# Substitutions in an antibody Fv against a Sinomicrobium Hpt domain-containing protein

The starting design was an antibody Fv that sat mainly against the C-terminal helix and tail of its target, a sequence from an Hpt domain-containing protein of Sinomicrobium. All structures were modeled, and the binding effects estimated from them have not been tested by experiment.

Target: MPYSLEKLEELSDGDRDFITSVVSVFVEETPADMKELEQAVQTGDFDAIYRHAHKIKPNVDLLGMEETTSLIRVLETKAKEHTDISGIKGMYAEVKEQIREVITELKTDFAL

Starting design: VH: QITLKESGPTLVKPTQTLTLTCTVSGFSLDRYAVHWIRQPPGKALEWLGVISTLDSTNYNAAFMSRLTITKDNSKNQVVLTMNNMDPVDTATYYCAREDRGSLAFDYWGQGTLVTVSS VL: DIQMTQSPSSLSASVGDRVTITCKASQDIDDELAWYQQKPGKAPKLLIYDASKRATGVPDRFSGSGYGTDFTFTISSLQPEDIATYFCQQDLSYRYTFGQGTKLEIK

Predicted starting complex, target first:
Amino acid sequence: MPYSLEKLEELSDGDRDFITSVVSVFVEETPADMKELEQAVQTGDFDAIYRHAHKIKPNVDLLGMEETTSLIRVLETKAKEHTDISGIKGMYAEVKEQIREVITELKTDFAL
Amino acid sequence: QITLKESGPTLVKPTQTLTLTCTVSGFSLDRYAVHWIRQPPGKALEWLGVISTLDSTNYNAAFMSRLTITKDNSKNQVVLTMNNMDPVDTATYYCAREDRGSLAFDYWGQGTLVTVSS
Amino acid sequence: DIQMTQSPSSLSASVGDRVTITCKASQDIDDELAWYQQKPGKAPKLLIYDASKRATGVPDRFSGSGYGTDFTFTISSLQPEDIATYFCQQDLSYRYTFGQGTKLEIK
Repeated sequence: MPYSLEKLEELSDGDRDFITSVVSVFVEETPADMKELEQAVQTGDFDAIYRHAHKIKPNVDLLGMEETTSLIRVLETKAKEHTDISGIKGMYAEVKEQIREVITELKTDFAL
Repeated sequence: QITLKESGPTLVKPTQTLTLTCTVSGFSLDRYAVHWIRQPPGKALEWLGVISTLDSTNYNAAFMSRLTITKDNSKNQVVLTMNNMDPVDTATYYCAREDRGSLAFDYWGQGTLVTVSS
Repeated sequence: DIQMTQSPSSLSASVGDRVTITCKASQDIDDELAWYQQKPGKAPKLLIYDASKRATGVPDRFSGSGYGTDFTFTISSLQPEDIATYFCQQDLSYRYTFGQGTKLEIK
């Protein structure tokens, strides 16, 4: 499973309307957030990379995306240190693919 | 063998309710969403709606006031109900499986022609 | 809704020819586009998904490309069994929309 609803179920006490609303916002808004992060990565703007990665991180964590969350944390740290743009580009590519996979799965599972 | 098959009436009168059943085999309705799509003679395909793996529904806004999709996992069936049929609803009706990776329709039923005529 | 416009609406070609069909989306759909083949009296068959990826069992002569709004479907060497109508479909929006189709005939 590329995502887990376990954290959302705990936070909501199993409220399905709340879970669906959170998932819907993620599917709707995260692609734009990822495009902003991509632009920052392409231009090497470390401060922008940090800001956009920081915004995305809690949302992927809430959906139980453990590997993606770990990649974003490392990517954030490198951006804060203004270092290793080549490593940032590599990790961004992995994060992008993992988020794309999860959005596809969520669309199927929630009819979004 | 992945299969989908549409069944139901082929002729309905205007104002009547159409009920079509899609019977699936070779996959679980818990893992794959099944959609309804129609094709009027000589025209483009029109997406009607879906029932998801988590039993959520989504309908084309043009039809949503008269369209209901339900499923029964134990019978491997997805049922389309469409109220107040009109001659413009004459079409071949398909059910199709949504691929989890691509969201495209990787398997289709053979389709059933429904004619709406007095 | 996202409108999908195909061109040409029909075309005629010889066996062995390279055939190209285009599809234009009314807004940016990234790579969220599929191509289908529909033979007379039959259900559609998925050929290409995500703009450029071949579905399982689809011959190499079928390919797709594009990103954003402009997409191309190509048959590199037309075969007799390729007589069909071909159409695109966007899946960026869950309100799926289809191109009107391109009828392909062999001279």

Residues were numbered sequentially along each chain, not by an antibody scheme. Heavy-chain CDR-H2 lay against target Asp109, Phe110 and Ala111, while CDR-H3 contacted the helix from Thr104 to Asp109. The light chain reached target Lys107, Ala111 and Leu112, and its aspartates formed salt bridges with target Lys35 and Arg100. Each candidate was built from and compared with the current lead, initially the starting design.

1. Heavy-chain R100E replaced an arginine that formed salt bridges with target Glu105 and Asp109 and rested against Thr108. Predicted affinity fell sharply, and the substitution was dropped. The candidate could not be placed reliably on the target. Reversing the charge probably turned attraction to the two carboxylates into repulsion.

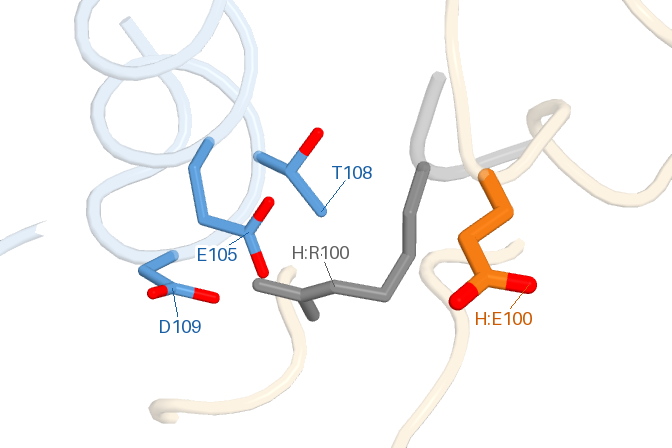
Heavy-chain R100E is shown with the old side chain in gray, the new one in orange, and target Glu105, Thr108 and Asp109 in blue. These views use one predicted model apiece and draw its polar contacts as dashes; the description keeps to bonds found in a majority of the models.

2. Heavy-chain V50F enlarged a CDR-H2 valine that only grazed target Ala111. The candidate came out far behind in the prediction, and valine stayed. No dependable binding arrangement emerged, possibly because the aromatic ring needed more room than was available beside the target's tail.

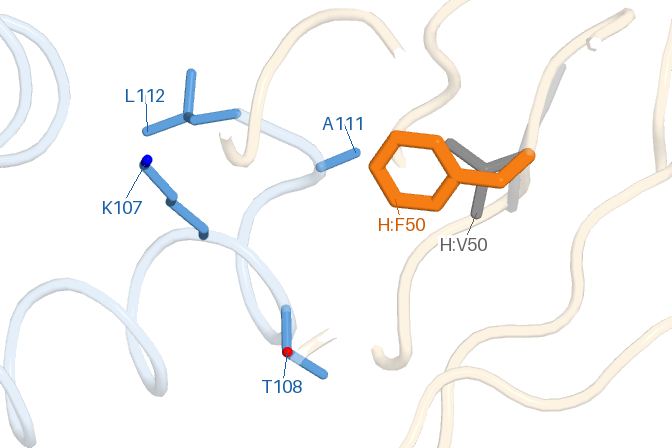
Heavy-chain V50F is overlaid on the earlier design's pose, near target Lys107, Thr108, Ala111 and Leu112.

3. Heavy-chain S52G removed a CDR-H2 side chain that hydrogen-bonded to the backbone of target Asp109 and lay against Phe110 and Ala111. It was predicted to boost binding, and the candidate became the current lead. Glycine itself made only faint contact, but heavy-chain Thr53 gained a backbone-to-backbone hydrogen bond with target Thr108, and heavy-chain Val50 settled against target Ala111. Heavy-chain Glu98 lost its packing against target Thr108. Removing the side chain probably let the loop fit more closely, outweighing the lost contacts.

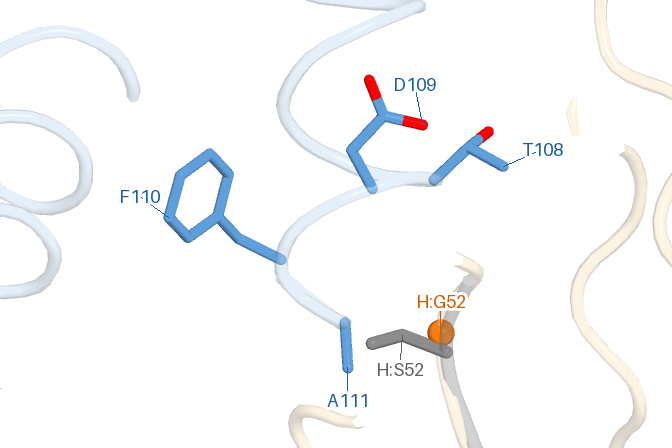
Heavy-chain S52G is shown with target Thr108, Asp109, Phe110 and Ala111.

4. Heavy-chain S56N changed a CDR-H2 serine that leaned on target Phe110. Predicted affinity rose, and the substitution was carried forward. Asparagine kept that contact and added hydrogen bonds to target Arg16 and Thr20. Its longer amide side chain apparently reached polar groups on a second helix that serine could not.

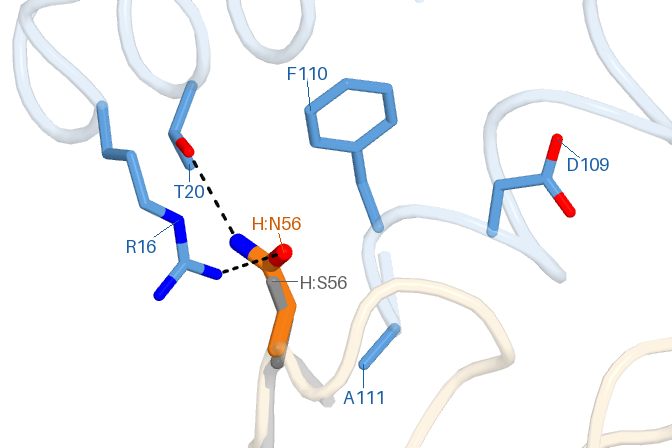
Heavy-chain S56N is shown with target Arg16, Thr20 and Phe110.

5. Heavy-chain G52H put an imidazole ring where glycine had lightly brushed target Thr108, Asp109 and Ala111. This was expected to hurt binding severely, so glycine was retained. The complex could not be modeled with confidence. Together with the serine comparison, this suggested that the loop's close approach left little room for a side chain.

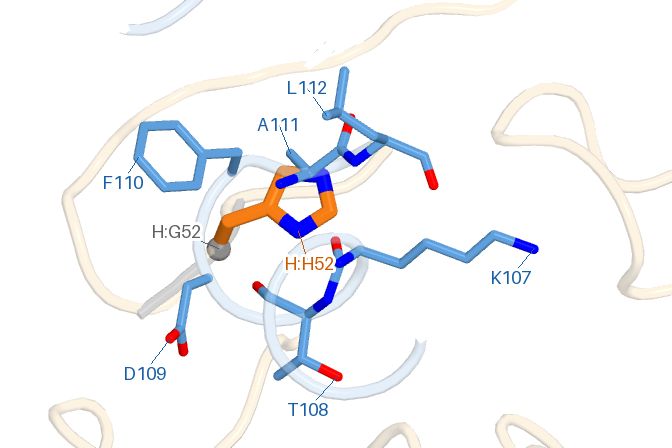
Heavy-chain G52H is overlaid on the earlier design's pose, beside target Lys107 through Leu112.

6. Heavy-chain N58M replaced a CDR-H2 asparagine that sat against target Ala111 and hydrogen-bonded to its backbone. It was predicted to diminish binding and was not kept. Methionine preserved the packing but lost the hydrogen bond. Light-chain Asp31 and Glu32 gained salt bridges with target Arg100, yet these apparently did not make up for the missing bond to the tail.

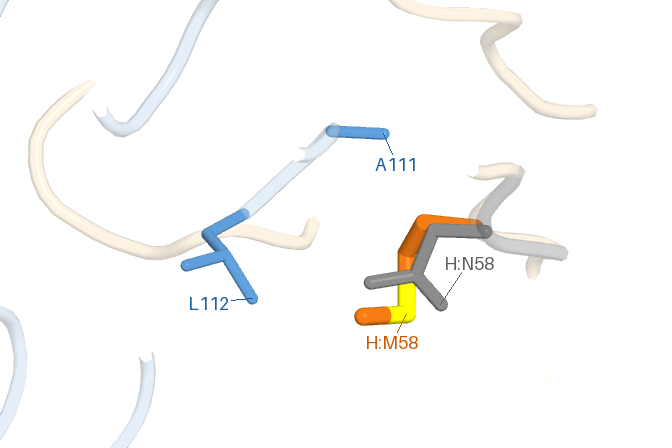
Heavy-chain N58M is shown with target Ala111 and Leu112.

7. Light-chain D91V and Y94L were made together in CDR-L3, where the aspartate had skimmed target Lys107 and the tyrosine had rested on target Leu112. The pair came out ahead in the prediction, and both joined the current lead. Valine had no persistent target contact, while leucine kept the contact with target Leu112. An aliphatic partner may have suited that nonpolar residue, or removing a charge may have benefited the loop, but neither substitution was examined alone.

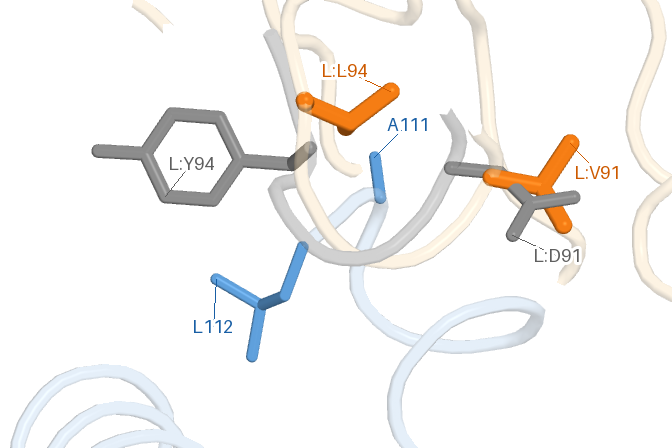
Light-chain D91V and Y94L are shown with target Ala111 and Leu112.

8. Heavy-chain D30T altered a CDR-H1 aspartate with no lasting contact with the target. Predicted affinity was essentially unchanged, and the current lead stood. Threonine did not engage the target either, consistent with a position outside the interface.

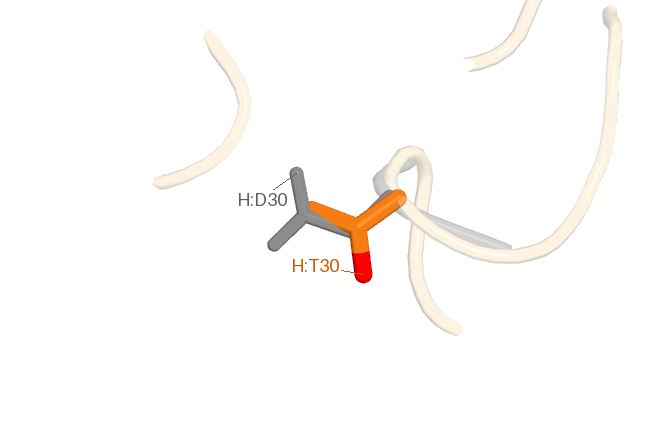
Heavy-chain D30T is shown with no target residue close enough to draw.

9. Heavy-chain R100N put a short, neutral amide in place of the arginine that paired with target Glu105 and Asp109 and lay on Thr108. Predicted affinity fell, and arginine stayed. Asparagine made neither salt bridge and only grazed target Thr104 and Thr108. The setback was milder than that of glutamate in the starting design, plausibly because asparagine removed attraction without adding repulsion.

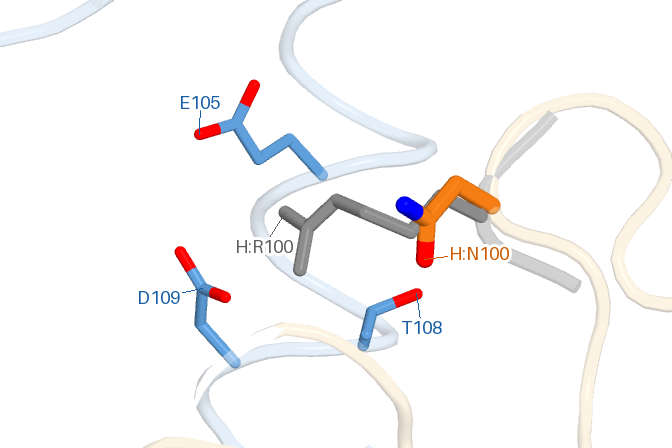
Heavy-chain R100N is shown with target Glu105, Thr108 and Asp109.

10. Light-chain R95P replaced a CDR-L3 arginine that had no consistent target contact. The substitution was expected to help binding and entered the current lead. Proline also stayed clear of the target, so direct contacts did not explain the result. Its ring restricts the backbone and may have steadied the loop in a useful shape.

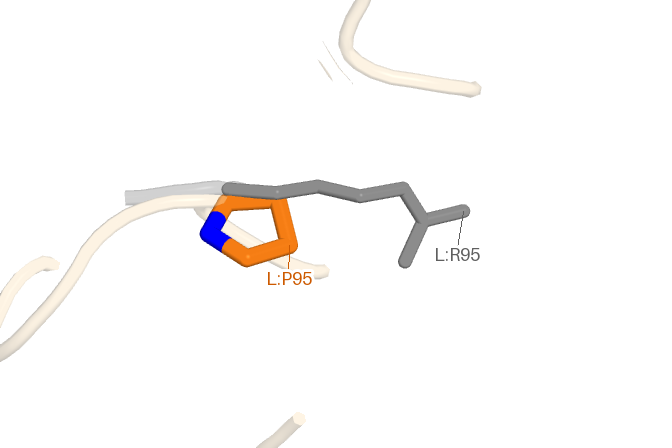
Light-chain R95P is shown with no target residue near enough to appear.

11. Heavy-chain N58I placed a branched, nonpolar side chain where asparagine touched target Ala111 and bonded to its backbone. Predicted affinity fell steeply, and the candidate was set aside. No reliable pose was obtained. Like methionine, isoleucine could not supply the side-chain hydrogen bond, and its branching near the backbone may also have crowded the site.

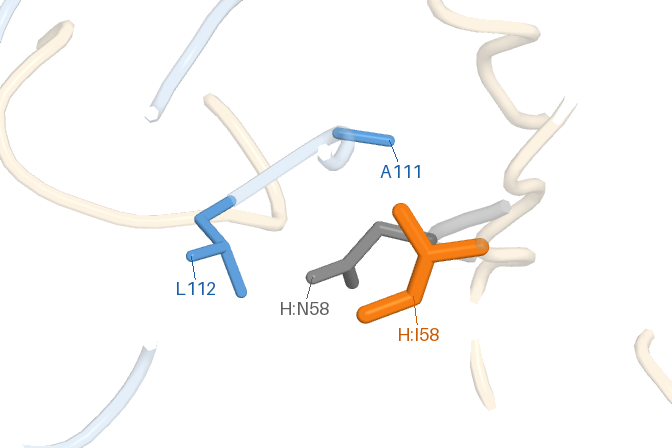
Heavy-chain N58I is shown with target Ala111 and Leu112.

12. Heavy-chain V50F and R100Y replaced both the valine against target Ala111 and the arginine bridging target Glu105 and Asp109. The pair was predicted to diminish binding greatly, and neither was kept. The candidate's placement was too uncertain to assign contacts. Crowding by phenylalanine and loss of the positive charge were both plausible causes. Because V50F alone had already fared very poorly, the effect of tyrosine could not be separated.

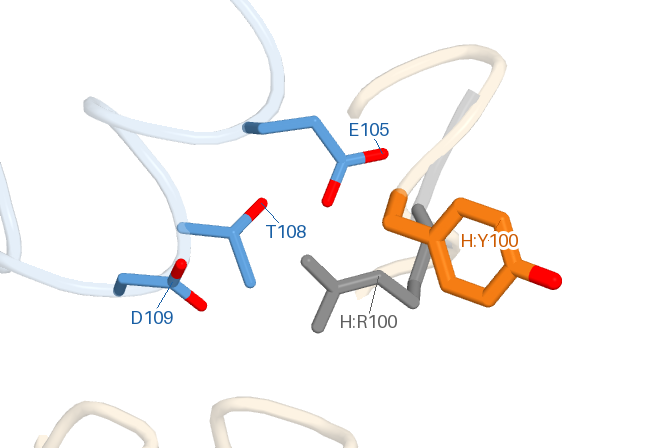
Heavy-chain R100Y is overlaid on the earlier design's pose, near target Glu105, Thr108 and Asp109.

13. Light-chain D30N neutralized a CDR-L1 aspartate that formed a salt bridge with target Lys35. The candidate came out about level in the prediction, leaving the current lead in place. Asparagine made only marginal contact with the lysine. The bridge may have been dispensable because light-chain Asp28 also paired with that lysine in the current lead.

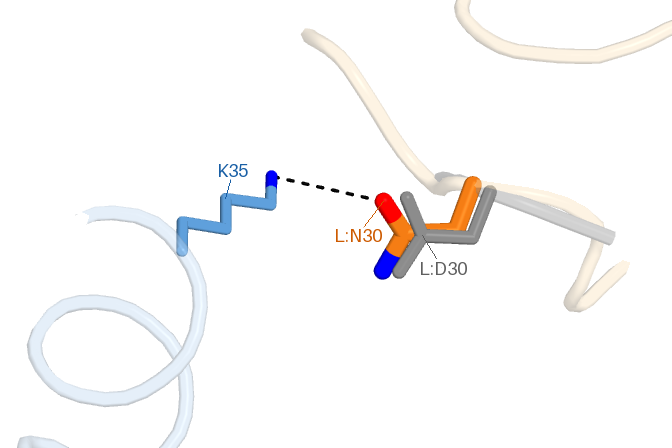
Light-chain D30N is shown with target Lys35.

14. Light-chain D30Q exchanged the same partner of target Lys35 for a longer amide. Predicted affinity held roughly steady, and aspartate was retained. Glutamine made no sustained contact with the target, supporting the inference that this salt bridge contributed little.

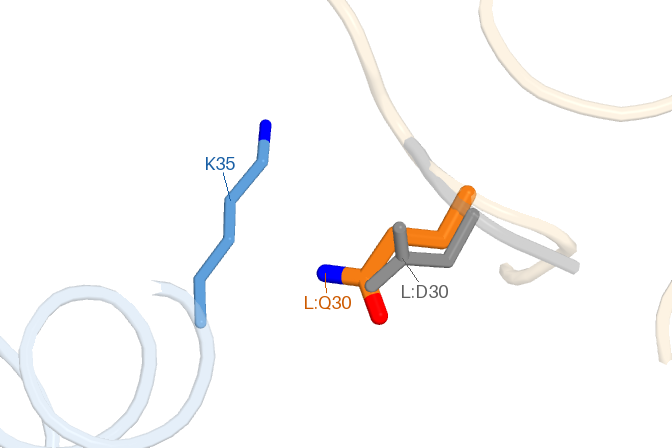
Light-chain D30Q is shown with target Lys35.

15. Heavy-chain G101Q added a side chain to a CDR-H3 glycine in slight contact with target Thr104. It was expected to make little difference to binding and was not adopted. Glutamine touched the threonine just as lightly, suggesting that it found room but no useful partner.

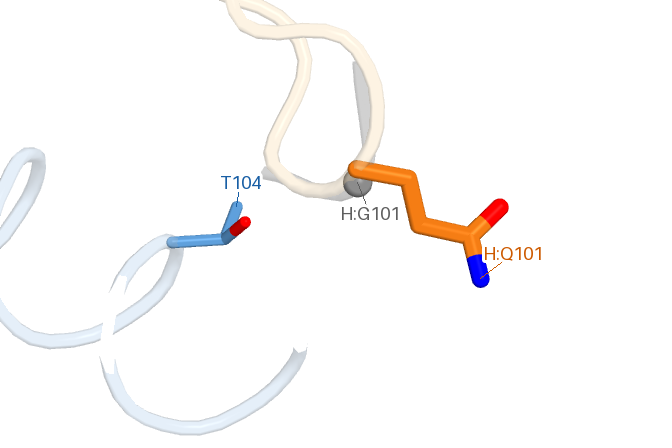
Heavy-chain G101Q is shown with target Thr104.

The best design overall was candidate 10, which carried heavy-chain S52G and S56N with light-chain D91V, Y94L and R95P. It came out far ahead of the starting design in the prediction, and its interface was modeled with confidence.

Final design: VH: QITLKESGPTLVKPTQTLTLTCTVSGFSLDRYAVHWIRQPPGKALEWLGVIGTLDNTNYNAAFMSRLTITKDNSKNQVVLTMNNMDPVDTATYYCAREDRGSLAFDYWGQGTLVTVSS VL: DIQMTQSPSSLSASVGDRVTITCKASQDIDDELAWYQQKPGKAPKLLIYDASKRATGVPDRFSGSGYGTDFTFTISSLQPEDIATYFCQQVLSLPYTFGQGTKLEIK

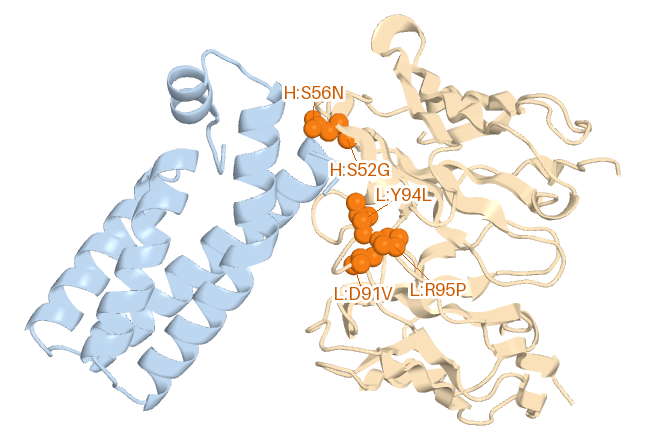
The whole final complex is shown with the target in pale blue, the binder in pale orange, and side chains that differ from the start as orange spheres.

Overall, the predictions favored a binder whose heavy-chain CDR-H2 fitted closely against the end of the target's last helix. This called for a compact Val50 and no side chain at Gly52, with heavy-chain Thr53 and Leu54 bonding backbone to backbone with target Thr108 and Asp109. Hydrogen-bonding amides were preferred at heavy-chain Asn56, facing target Arg16 and Thr20, and at heavy-chain Asn58, facing the target Ala111 backbone. The target's acidic Glu105 and Asp109 were best met by the long, positive heavy-chain Arg100. In the light chain, the predictions favored Pro95 and the combination of Val91 and Leu94, with the leucine against target Leu112.

The substitutions to avoid were all in the heavy chain: rings at positions 50 and 52, nonpolar side chains at 58, and loss or reversal of the charge at 100. Those tried at heavy-chain positions 30 and 101 and light-chain position 30 left predicted binding about the same.